# Fitting an antibody to an aromatic patch on a DUF192 protein

The binder covers a phenylalanine-rich surface on a DUF192 domain-containing protein from Peptoclostridium. A helical stretch displays aromatic rings beside positively charged side chains, and nearby loops add more rings and a methionine.

Target sequence: MKIKVAGEELILFSRARLANSFFKRFRGLMGIKGLPEGECLVITPCSSIHTFFMKFAIDAAFVDKDMRVLKIVKELRPGNTVMPVKGAYSVIEADSRFSPMKGLNVGDMLKLIDE

Starting antibody Fv: VH: DVQLQESGPSLVKPSQTLSLTCSVTGDVITIYGLSWIRKFPGNRLEYMGFVTFSGIKYYNPSLKSRISITRDTSKNQYYLDLNSVTTEDTATYYCANEFPEYWGQGTLVTVSA VL: DIVLTQSPATLSVTPGNSVSLSCRASQSVDDDLHWYQQKSHESPRLLIKYASESVSGIPSRFSGSGSGTDFTLSINSVETEDFGMYFCQQDRTELPTFGGGTKLEIK

A model of the two together, with the target as the first chain:
Amino acid sequence: MKIKVAGEELILFSRARLANSFFKRFRGLMGIKGLPEGECLVITPCSSIHTFFMKFAIDAAFVDKDMRVLKIVKELRPGNTVMPVKGAYSVIEADSRFSPMKGLNVGDMLKLIDE
Amino acid sequence: DVQLQESGPSLVKPSQTLSLTCSVTGDVITIYGLSWIRKFPGNRLEYMGFVTFSGIKYYNPSLKSRISITRDTSKNQYYLDLNSVTTEDTATYYCANEFPEYWGQGTLVTVSA
Amino acid sequence: DIVLTQSPATLSVTPGNSVSLSCRASQSVDDDLHWYQQKSHESPRLLIKYASESVSGIPSRFSGSGSGTDFTLSINSVETEDFGMYFCQQDRTELPTFGGGTKLEIK
């Protein structure tokens, strides 16, 4: 899957992986050394996260069911938590070193592309 | 690399508690949760339960009244207690990571009078 | 509980031939279906994860396909070391379950 900002031509993430089962959601990104540029993990349902056992810093975008950005957390280092975000349905996590979230704003509409 | 090893008695009498230890060595920081799985005679596998690194536990409902999975974080050890065993609990018992991908060698426990 | 039904129960094959092993789930597990091999006196060995993803160190003759409720493990050009039990396992829910297994025998 891919993710873009609605109404824009540029792809935000060229490879979005979905974590929508109990053990995929539990495992998250724990233990891996990083994600490539263009890759993200979409955790659904999810309204809060932690970075315990993480090996790299992440950028996280919390979105509602319509994929509207509710909160962006940048440079979240291992060993931290983000309290539940009201209205969040999914969290998009990417490696801070390559994350395109610098240009993302609260209120932006995102679109999943199942190509 | 991570290594998992089961230990405990190989023979348990009916009505007693079966108690096993899983010792984790090597790259222990790659273990975020620990599963117990058993294989009965006749090659049937049964998932028994799972404990997370934070101590949250998930048990097979068929065992819920008899099972306890605990951990000692200072020793990198995980424990299985199965109460009130019968001969039907005779099986090879494995500990494994959360997936599982990494399995212990297994330990045969026979329940007989 | 999600029931996984494996067929056939036993499969006899001449080395060099290819085989397919079936696993059917009682409800959709999407791609949360994994395949294990277990030889006598050994622990299970993960062969395929998430229906079709390869596992490091597993020979390329093992491949998986399917999604939802119907899954297949394919072994291309079976070798004598491949005999043993094969299990599918789902971890879609917090209670993982295993299929009853397929015994692969050399003719």

Residues are numbered sequentially along each chain, not by an antibody convention. All structures and binding outcomes here are computed, not measured.

At the start, the heavy chain mainly meets target F26, M30, H50 and F53, the light chain meets target N20, S21 and K24, and both share target F22 and F23.

## 1. Heavy-chain F50->I

Is predicted binding better after heavy-chain F50->I, or not? Not better; it is about the same. In CDR-H2, the phenylalanine rests against target F23 and F26, whereas isoleucine only grazes F23. The ring seems dispensable here when another hydrophobic side chain takes its place. The starting design stays.

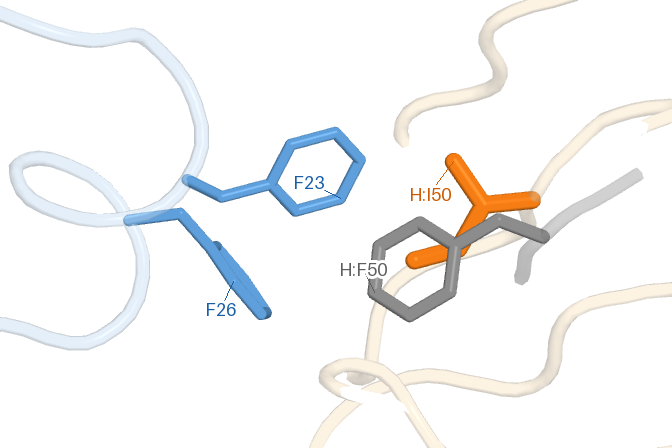
Heavy-chain F50->I beside target F23 and F26, with the old side chain gray, the new one orange and target residues blue. Only one of the repeated predictions is pictured each time, with dashes for its possible hydrogen bonds; only those that persist from model to model count as bonds in the text.

## 2. Heavy-chain T52->V

Does heavy-chain T52->V compromise binding? Yes, predicted binding is compromised. This CDR-H2 threonine lies against target F26, and with valine the complex cannot be modelled reliably. The two side chains have nearly the same shape, so the threonine hydroxyl may matter, although its contact with the target does not show why. Threonine stays.

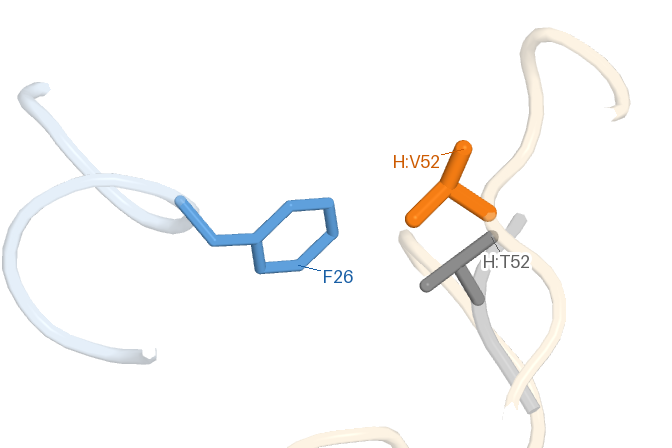
Heavy-chain T52->V beside target F26.

## 3. Light-chain D31->E

Would light-chain D31->E disrupt binding to the target? No, modelled binding looks undisturbed. The CDR-L1 aspartate forms a salt bridge with target K24. The longer glutamate finds no lasting partner, and light-chain D32 loses its hydrogen bond to target S21. These links appear expendable while the loop stays acidic, but nothing is gained and D31 remains.

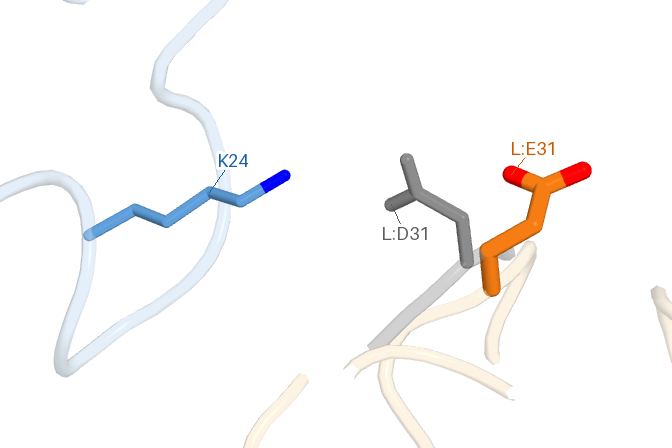
Light-chain D31->E beside target K24.

## 4. Light-chain P96->A

Is the light-chain P96->A variant worse at binding than the best design so far? Yes, it is predicted to be worse. The CDR-L3 proline sits against target F23, while the alanine variant has no dependable placement. Proline offers a nonpolar ring and restrains the backbone, and either property could be what alanine lacks. Proline is retained.

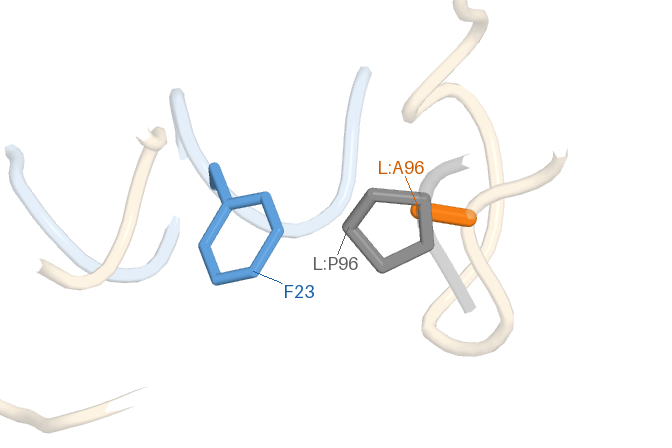
Light-chain P96->A beside target F23.

## 5. Heavy-chain F50->L and Y58->F, light-chain Y50->Q and E94->W

Does a variant with heavy-chain F50->L and Y58->F plus light-chain Y50->Q and E94->W outperform the best design so far? No, it underperforms badly in predicted binding.

Beforehand, heavy-chain F50 touches target F23 and F26, heavy-chain Y58 and light-chain E94 touch target F22, and light-chain Y50 lies along target K24. Afterwards the binder's position is uncertain. Reshaping so many contacts around one helix may spoil the fit, but no single replacement can be blamed. All are dropped.

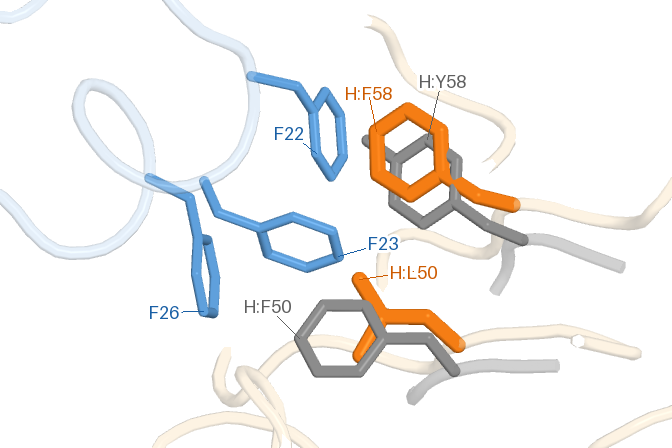
Heavy-chain F50->L and Y58->F beside target F22, F23 and F26.

## 6. Heavy-chain E98->V

Is binding expected to be better after heavy-chain E98->V, or not? Better, yes. Both side chains at this CDR-H3 position touch target F26, but valine presumably suits a phenyl ring better than a charged carboxylate, which is costly to shield from water.

The surroundings adjust too. Heavy-chain F99 now meets target F26 as heavy-chain F50 lets go of it, heavy-chain E101 gains a salt bridge to target R27, and light-chain D32 settles against target K24. This variant becomes the best design so far.

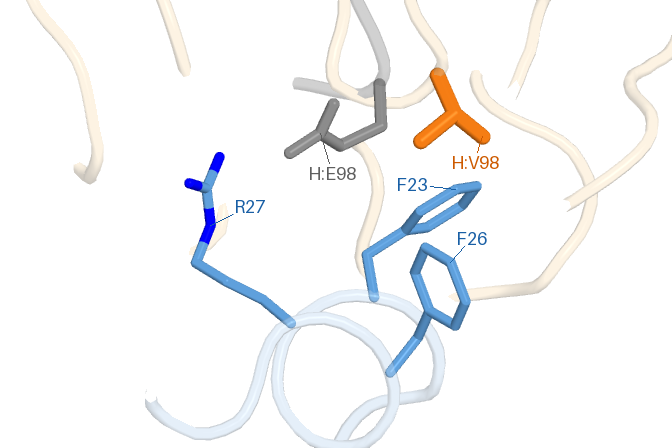
Heavy-chain E98->V beside target F23, F26 and R27.

## 7. Light-chain D31->Y

Does light-chain D31->Y compromise binding? Yes, severely, according to the prediction. Aspartate pairs with target K24, and tyrosine leaves no reliable model of the complex. Glutamate gives up the same salt bridge harmlessly, so the likelier problem is the bulky ring or the loss of negative charge near the lysine. Aspartate stays.

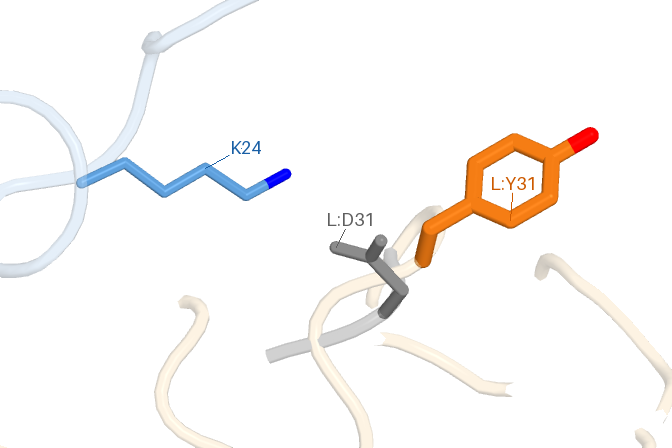
Light-chain D31->Y beside target K24.

## 8. Heavy-chain Y32->W and F99->M, light-chain Y50->H and P96->H

Would heavy-chain Y32->W and F99->M, together with light-chain Y50->H and P96->H, disrupt binding? Yes, modelled binding is heavily disrupted.

In the best design so far, heavy-chain Y32 covers target F26, M30 and F53, and heavy-chain F99 covers target F26 and R27. Light-chain Y50 touches target K24 and hydrogen-bonds to R27, while light-chain P96 meets target F23. The variant cannot be placed with confidence. Losing proline already hurts in the alanine variant and may contribute, but the effects cannot be separated. None is kept.

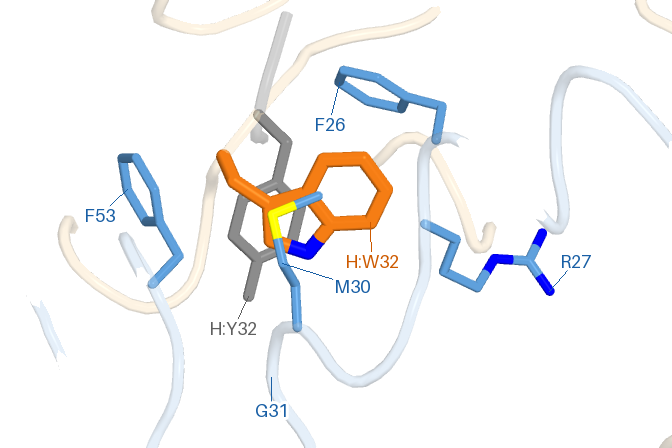
Heavy-chain Y32->W beside target F26, R27, M30, G31 and F53.

## 9. Heavy-chain I29->D

Is the heavy-chain I29->D variant worse at binding than the best design so far? No, it is predicted to be better. In CDR-H1, isoleucine presses on target F53, which aspartate only brushes. Elsewhere, heavy-chain F53 gains target F52 and heavy-chain F99 gains target F23, while light-chain D32 loses some packing against target K24.

The benefit is probably indirect, with a smaller, polar residue letting the aromatic groups settle together. D29 joins V98 in the best design so far.

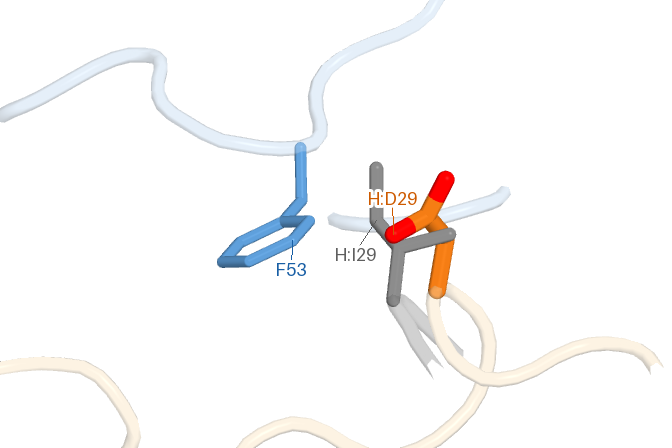
Heavy-chain I29->D beside target F53.

## 10. Light-chain D91->I

Does the light-chain D91->I variant outperform the best design so far at binding? No, they are predicted to perform alike. The CDR-L3 aspartate lies against target F23, and isoleucine just skims S21 and F23. Neighbouring light-chain R92 gains a backbone-to-backbone hydrogen bond with target F22. Looser packing may offset that gain, and the replacement is not adopted here.

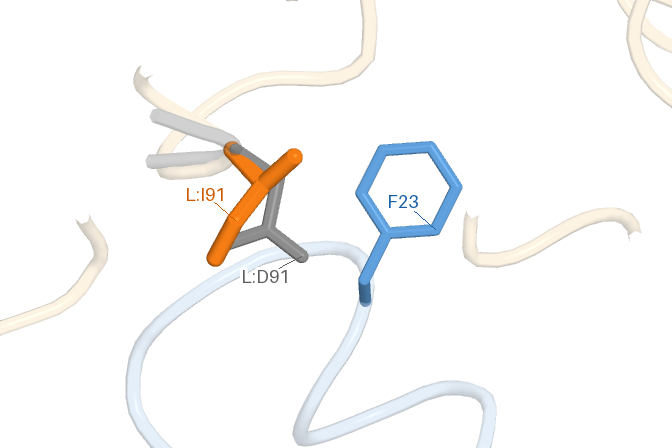
Light-chain D91->I beside target F23.

## 11. Heavy-chain E101->W

Is predicted binding better after heavy-chain E101->W, or not? Not better; essentially unchanged. In CDR-H3, a salt bridge to target R27 gives way to tryptophan packing on the same residue. Arginine can pair with either an acid or an aromatic face, so this may be an even trade. Light-chain K49 also ends up near R27, bringing positive charges together. E101 stays in this round.

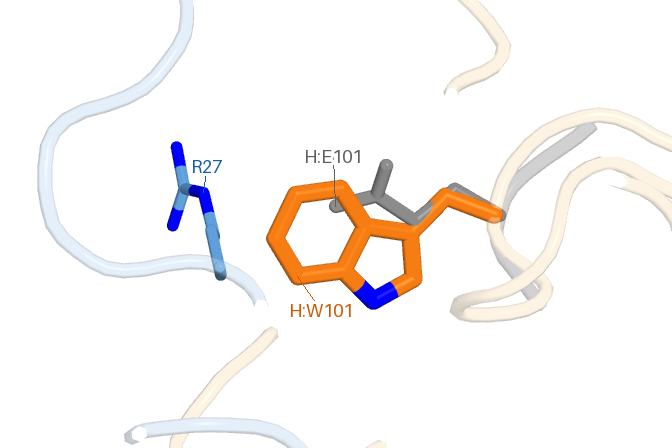
Heavy-chain E101->W beside target R27.

## 12. Heavy-chain F50->G and F99->Y, light-chain D30->R and Y50->H

Do heavy-chain F50->G and F99->Y with light-chain D30->R and Y50->H compromise binding? Yes, predicted binding is far worse.

Heavy-chain F50 starts against target F22 and F23, and heavy-chain F99 against target F23, F26 and R27. Light-chain D30 grazes target N20, and light-chain Y50 touches target K24. No dependable arrangement emerges for the variant. Glycine could leave a cavity, and arginine adds positive charge near an already basic surface, but neither is tested alone. The set is discarded.

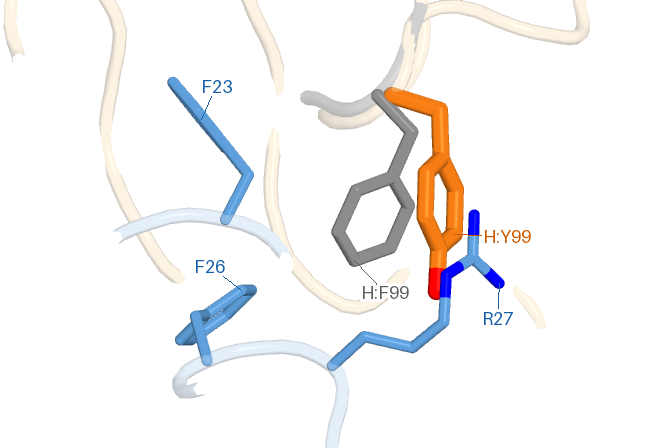
Heavy-chain F99->Y, with the variant laid onto the earlier design's pose, beside target F23, F26 and R27.

## 13. Heavy-chain D29->S

Would heavy-chain D29->S disrupt binding to the target? No, computed binding looks undisturbed. Serine, like aspartate, makes only glancing contact with target F53. This suggests that the earlier gain comes from exchanging isoleucine for something small and polar, with no need for a negative charge. D29 remains.

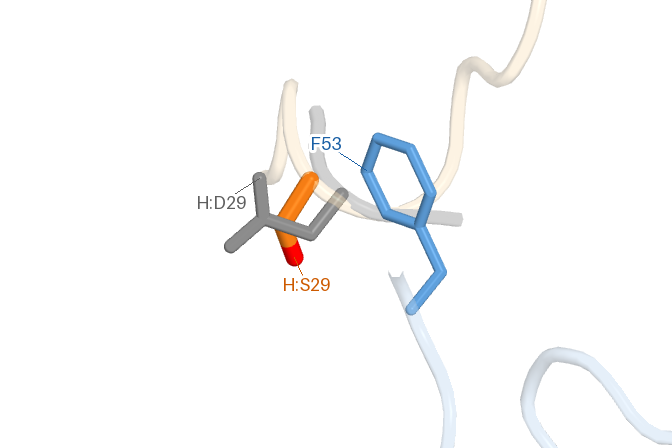
Heavy-chain D29->S beside target F53.

## 14. Heavy-chain V98->I

Is the heavy-chain V98->I variant worse at binding than the best design so far? No, the predictions are comparable. Both branched, nonpolar side chains rest on target F26. The site apparently has room for an extra carbon without rewarding it, so valine stays.

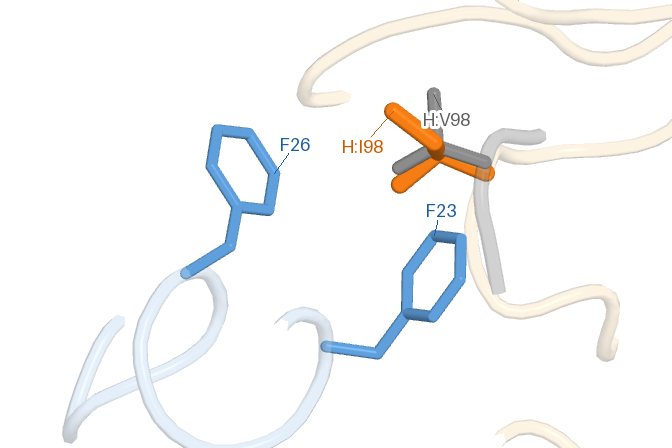
Heavy-chain V98->I beside target F23 and F26.

## 15. Heavy-chain T52->M, F53->I, V98->I and E101->W

Does a variant with heavy-chain T52->M, F53->I, V98->I and E101->W outperform the best design so far? No, its predicted binding falls far short.

Heavy-chain T52 and V98 touch target F26, and heavy-chain E101 pairs with target R27. Heavy-chain F53 nestles among target F26, M30, H50, F52 and F53. With the replacements, the complex has no trustworthy model. Since I98 and W101 are each tolerated alone, suspicion falls on losing the threonine, the ring or both, though the combination itself could be responsible. Nothing carries forward.

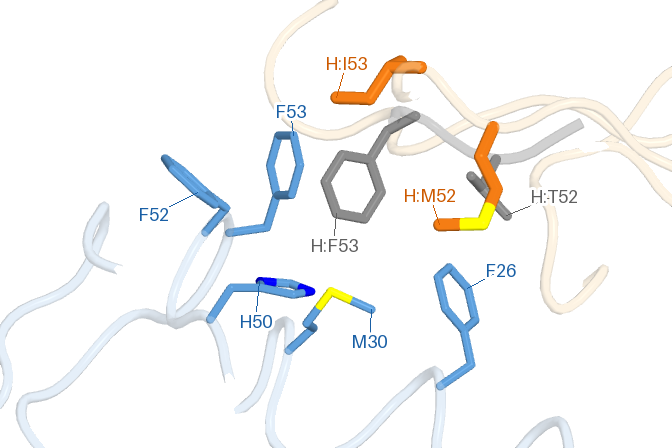
Heavy-chain F53->I and T52->M beside target F26, M30, H50, F52 and F53.

## 16. Light-chain E94->D

Is modelled binding better after light-chain E94->D, or not? It is not; it is worse. Both acids at this CDR-L3 position lie against target F22, and heavy-chain V98 even gains contact with target F23. The contacts do not explain the decline, though the shorter aspartate may hold its charge less comfortably beside the ring. Glutamate is retained.

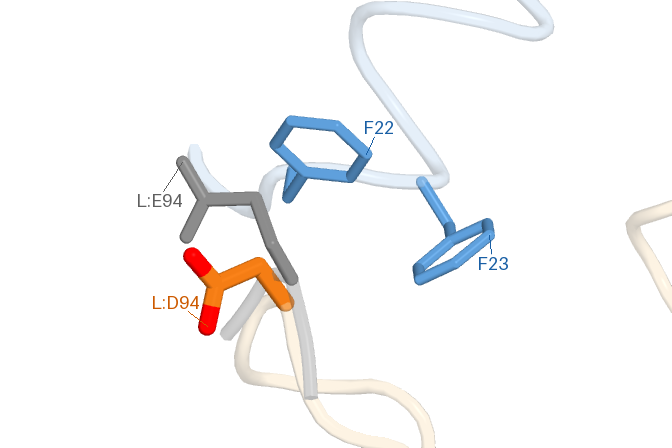
Light-chain E94->D beside target F22 and F23.

## 17. Heavy-chain F53->W, P100->G and E101->W, light-chain D91->I

Do heavy-chain F53->W, P100->G and E101->W with light-chain D91->I compromise binding? They do not; they are predicted to strengthen it.

Heavy-chain W53 keeps the phenylalanine's contacts with target F26, H50, F52 and F53, though not M30. Heavy-chain position 100 has no lasting target contact as proline or glycine. Heavy-chain W101 trades the salt bridge for packing on target R27, light-chain I91 has a lighter touch on target F23 than aspartate, and heavy-chain V98 leaves target F26.

W101 and I91 each make little difference alone, so the broader ring, a more flexible CDR-H3 or the combination may account for the gain. All four enter the best design so far.

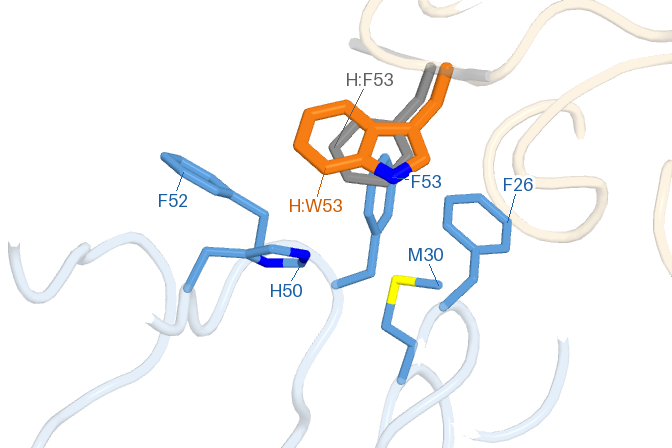
Heavy-chain F53->W beside target F26, M30, H50, F52 and F53.

## 18. Heavy-chain Y32->S

Would heavy-chain Y32->S disrupt binding to the target? Yes, predicted binding is sharply disrupted. The CDR-H1 tyrosine spans target M30 and F53. Serine touches F26 and F53 but loses M30, and heavy-chain D29 no longer rests against target F53. So small a side chain probably cannot fill the space the ring occupies. Tyrosine stays.

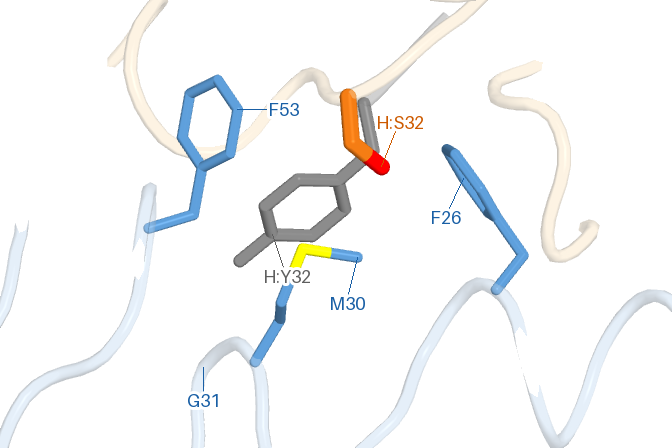
Heavy-chain Y32->S beside target F26, M30, G31 and F53.

## What the target wants from a binder

The best design overall is variant 17, predicted to bind far better than the start, with a confidently modelled interface. It carries heavy-chain I29->D, F53->W, E98->V, P100->G and E101->W, and light-chain D91->I.

Final sequence: VH: DVQLQESGPSLVKPSQTLSLTCSVTGDVDTIYGLSWIRKFPGNRLEYMGFVTWSGIKYYNPSLKSRISITRDTSKNQYYLDLNSVTTEDTATYYCANVFGWYWGQGTLVTVSA VL: DIVLTQSPATLSVTPGNSVSLSCRASQSVDDDLHWYQQKSHESPRLLIKYASESVSGIPSRFSGSGSGTDFTLSINSVETEDFGMYFCQQIRTELPTFGGGTKLEIK

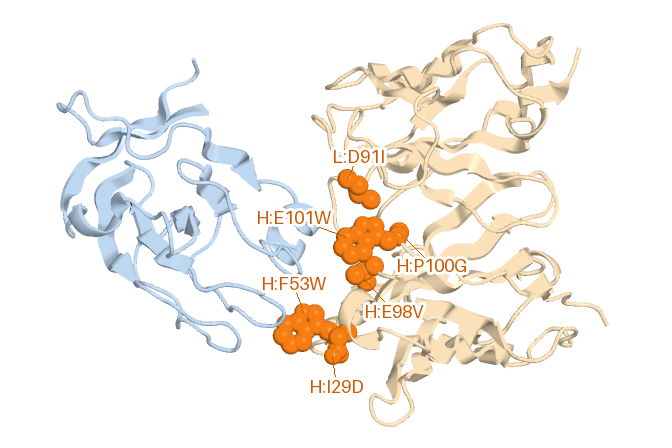
The whole final complex, with the target pale blue, the binder pale orange and side chains that differ from the start as orange spheres.

The predictions favor aromatic cover for the target's hydrophobic patch. Heavy-chain Y32 meets target M30 and F53, heavy-chain W53 meets target F26, H50, F52 and F53, and heavy-chain F99 spans target F23, F26 and R27. Around these, they favor heavy-chain T52 against target F26, light-chain P96 against target F23 and light-chain E94 against target F22. In the heavy chain, position 98 does best with a branched nonpolar residue and position 29 with a small polar one, while position 50 accepts phenylalanine or isoleucine.

At the charged rim, the modelled interface pairs light-chain D31 and D32 with target K24, which light-chain Y50 also touches, and light-chain E53 with target R17. Light-chain D32 and R92 hydrogen-bond to target S21 and N20, respectively. Target R27 accepts either an acid or tryptophan at heavy-chain 101.

The predictions argue against shrinking heavy-chain Y32 to serine, putting tyrosine at light-chain 31 or trading light-chain P96 for alanine. Even the modest-looking heavy-chain T52->V and light-chain E94->D are disfavored, and replacing several of the main contact residues at once usually fares poorly.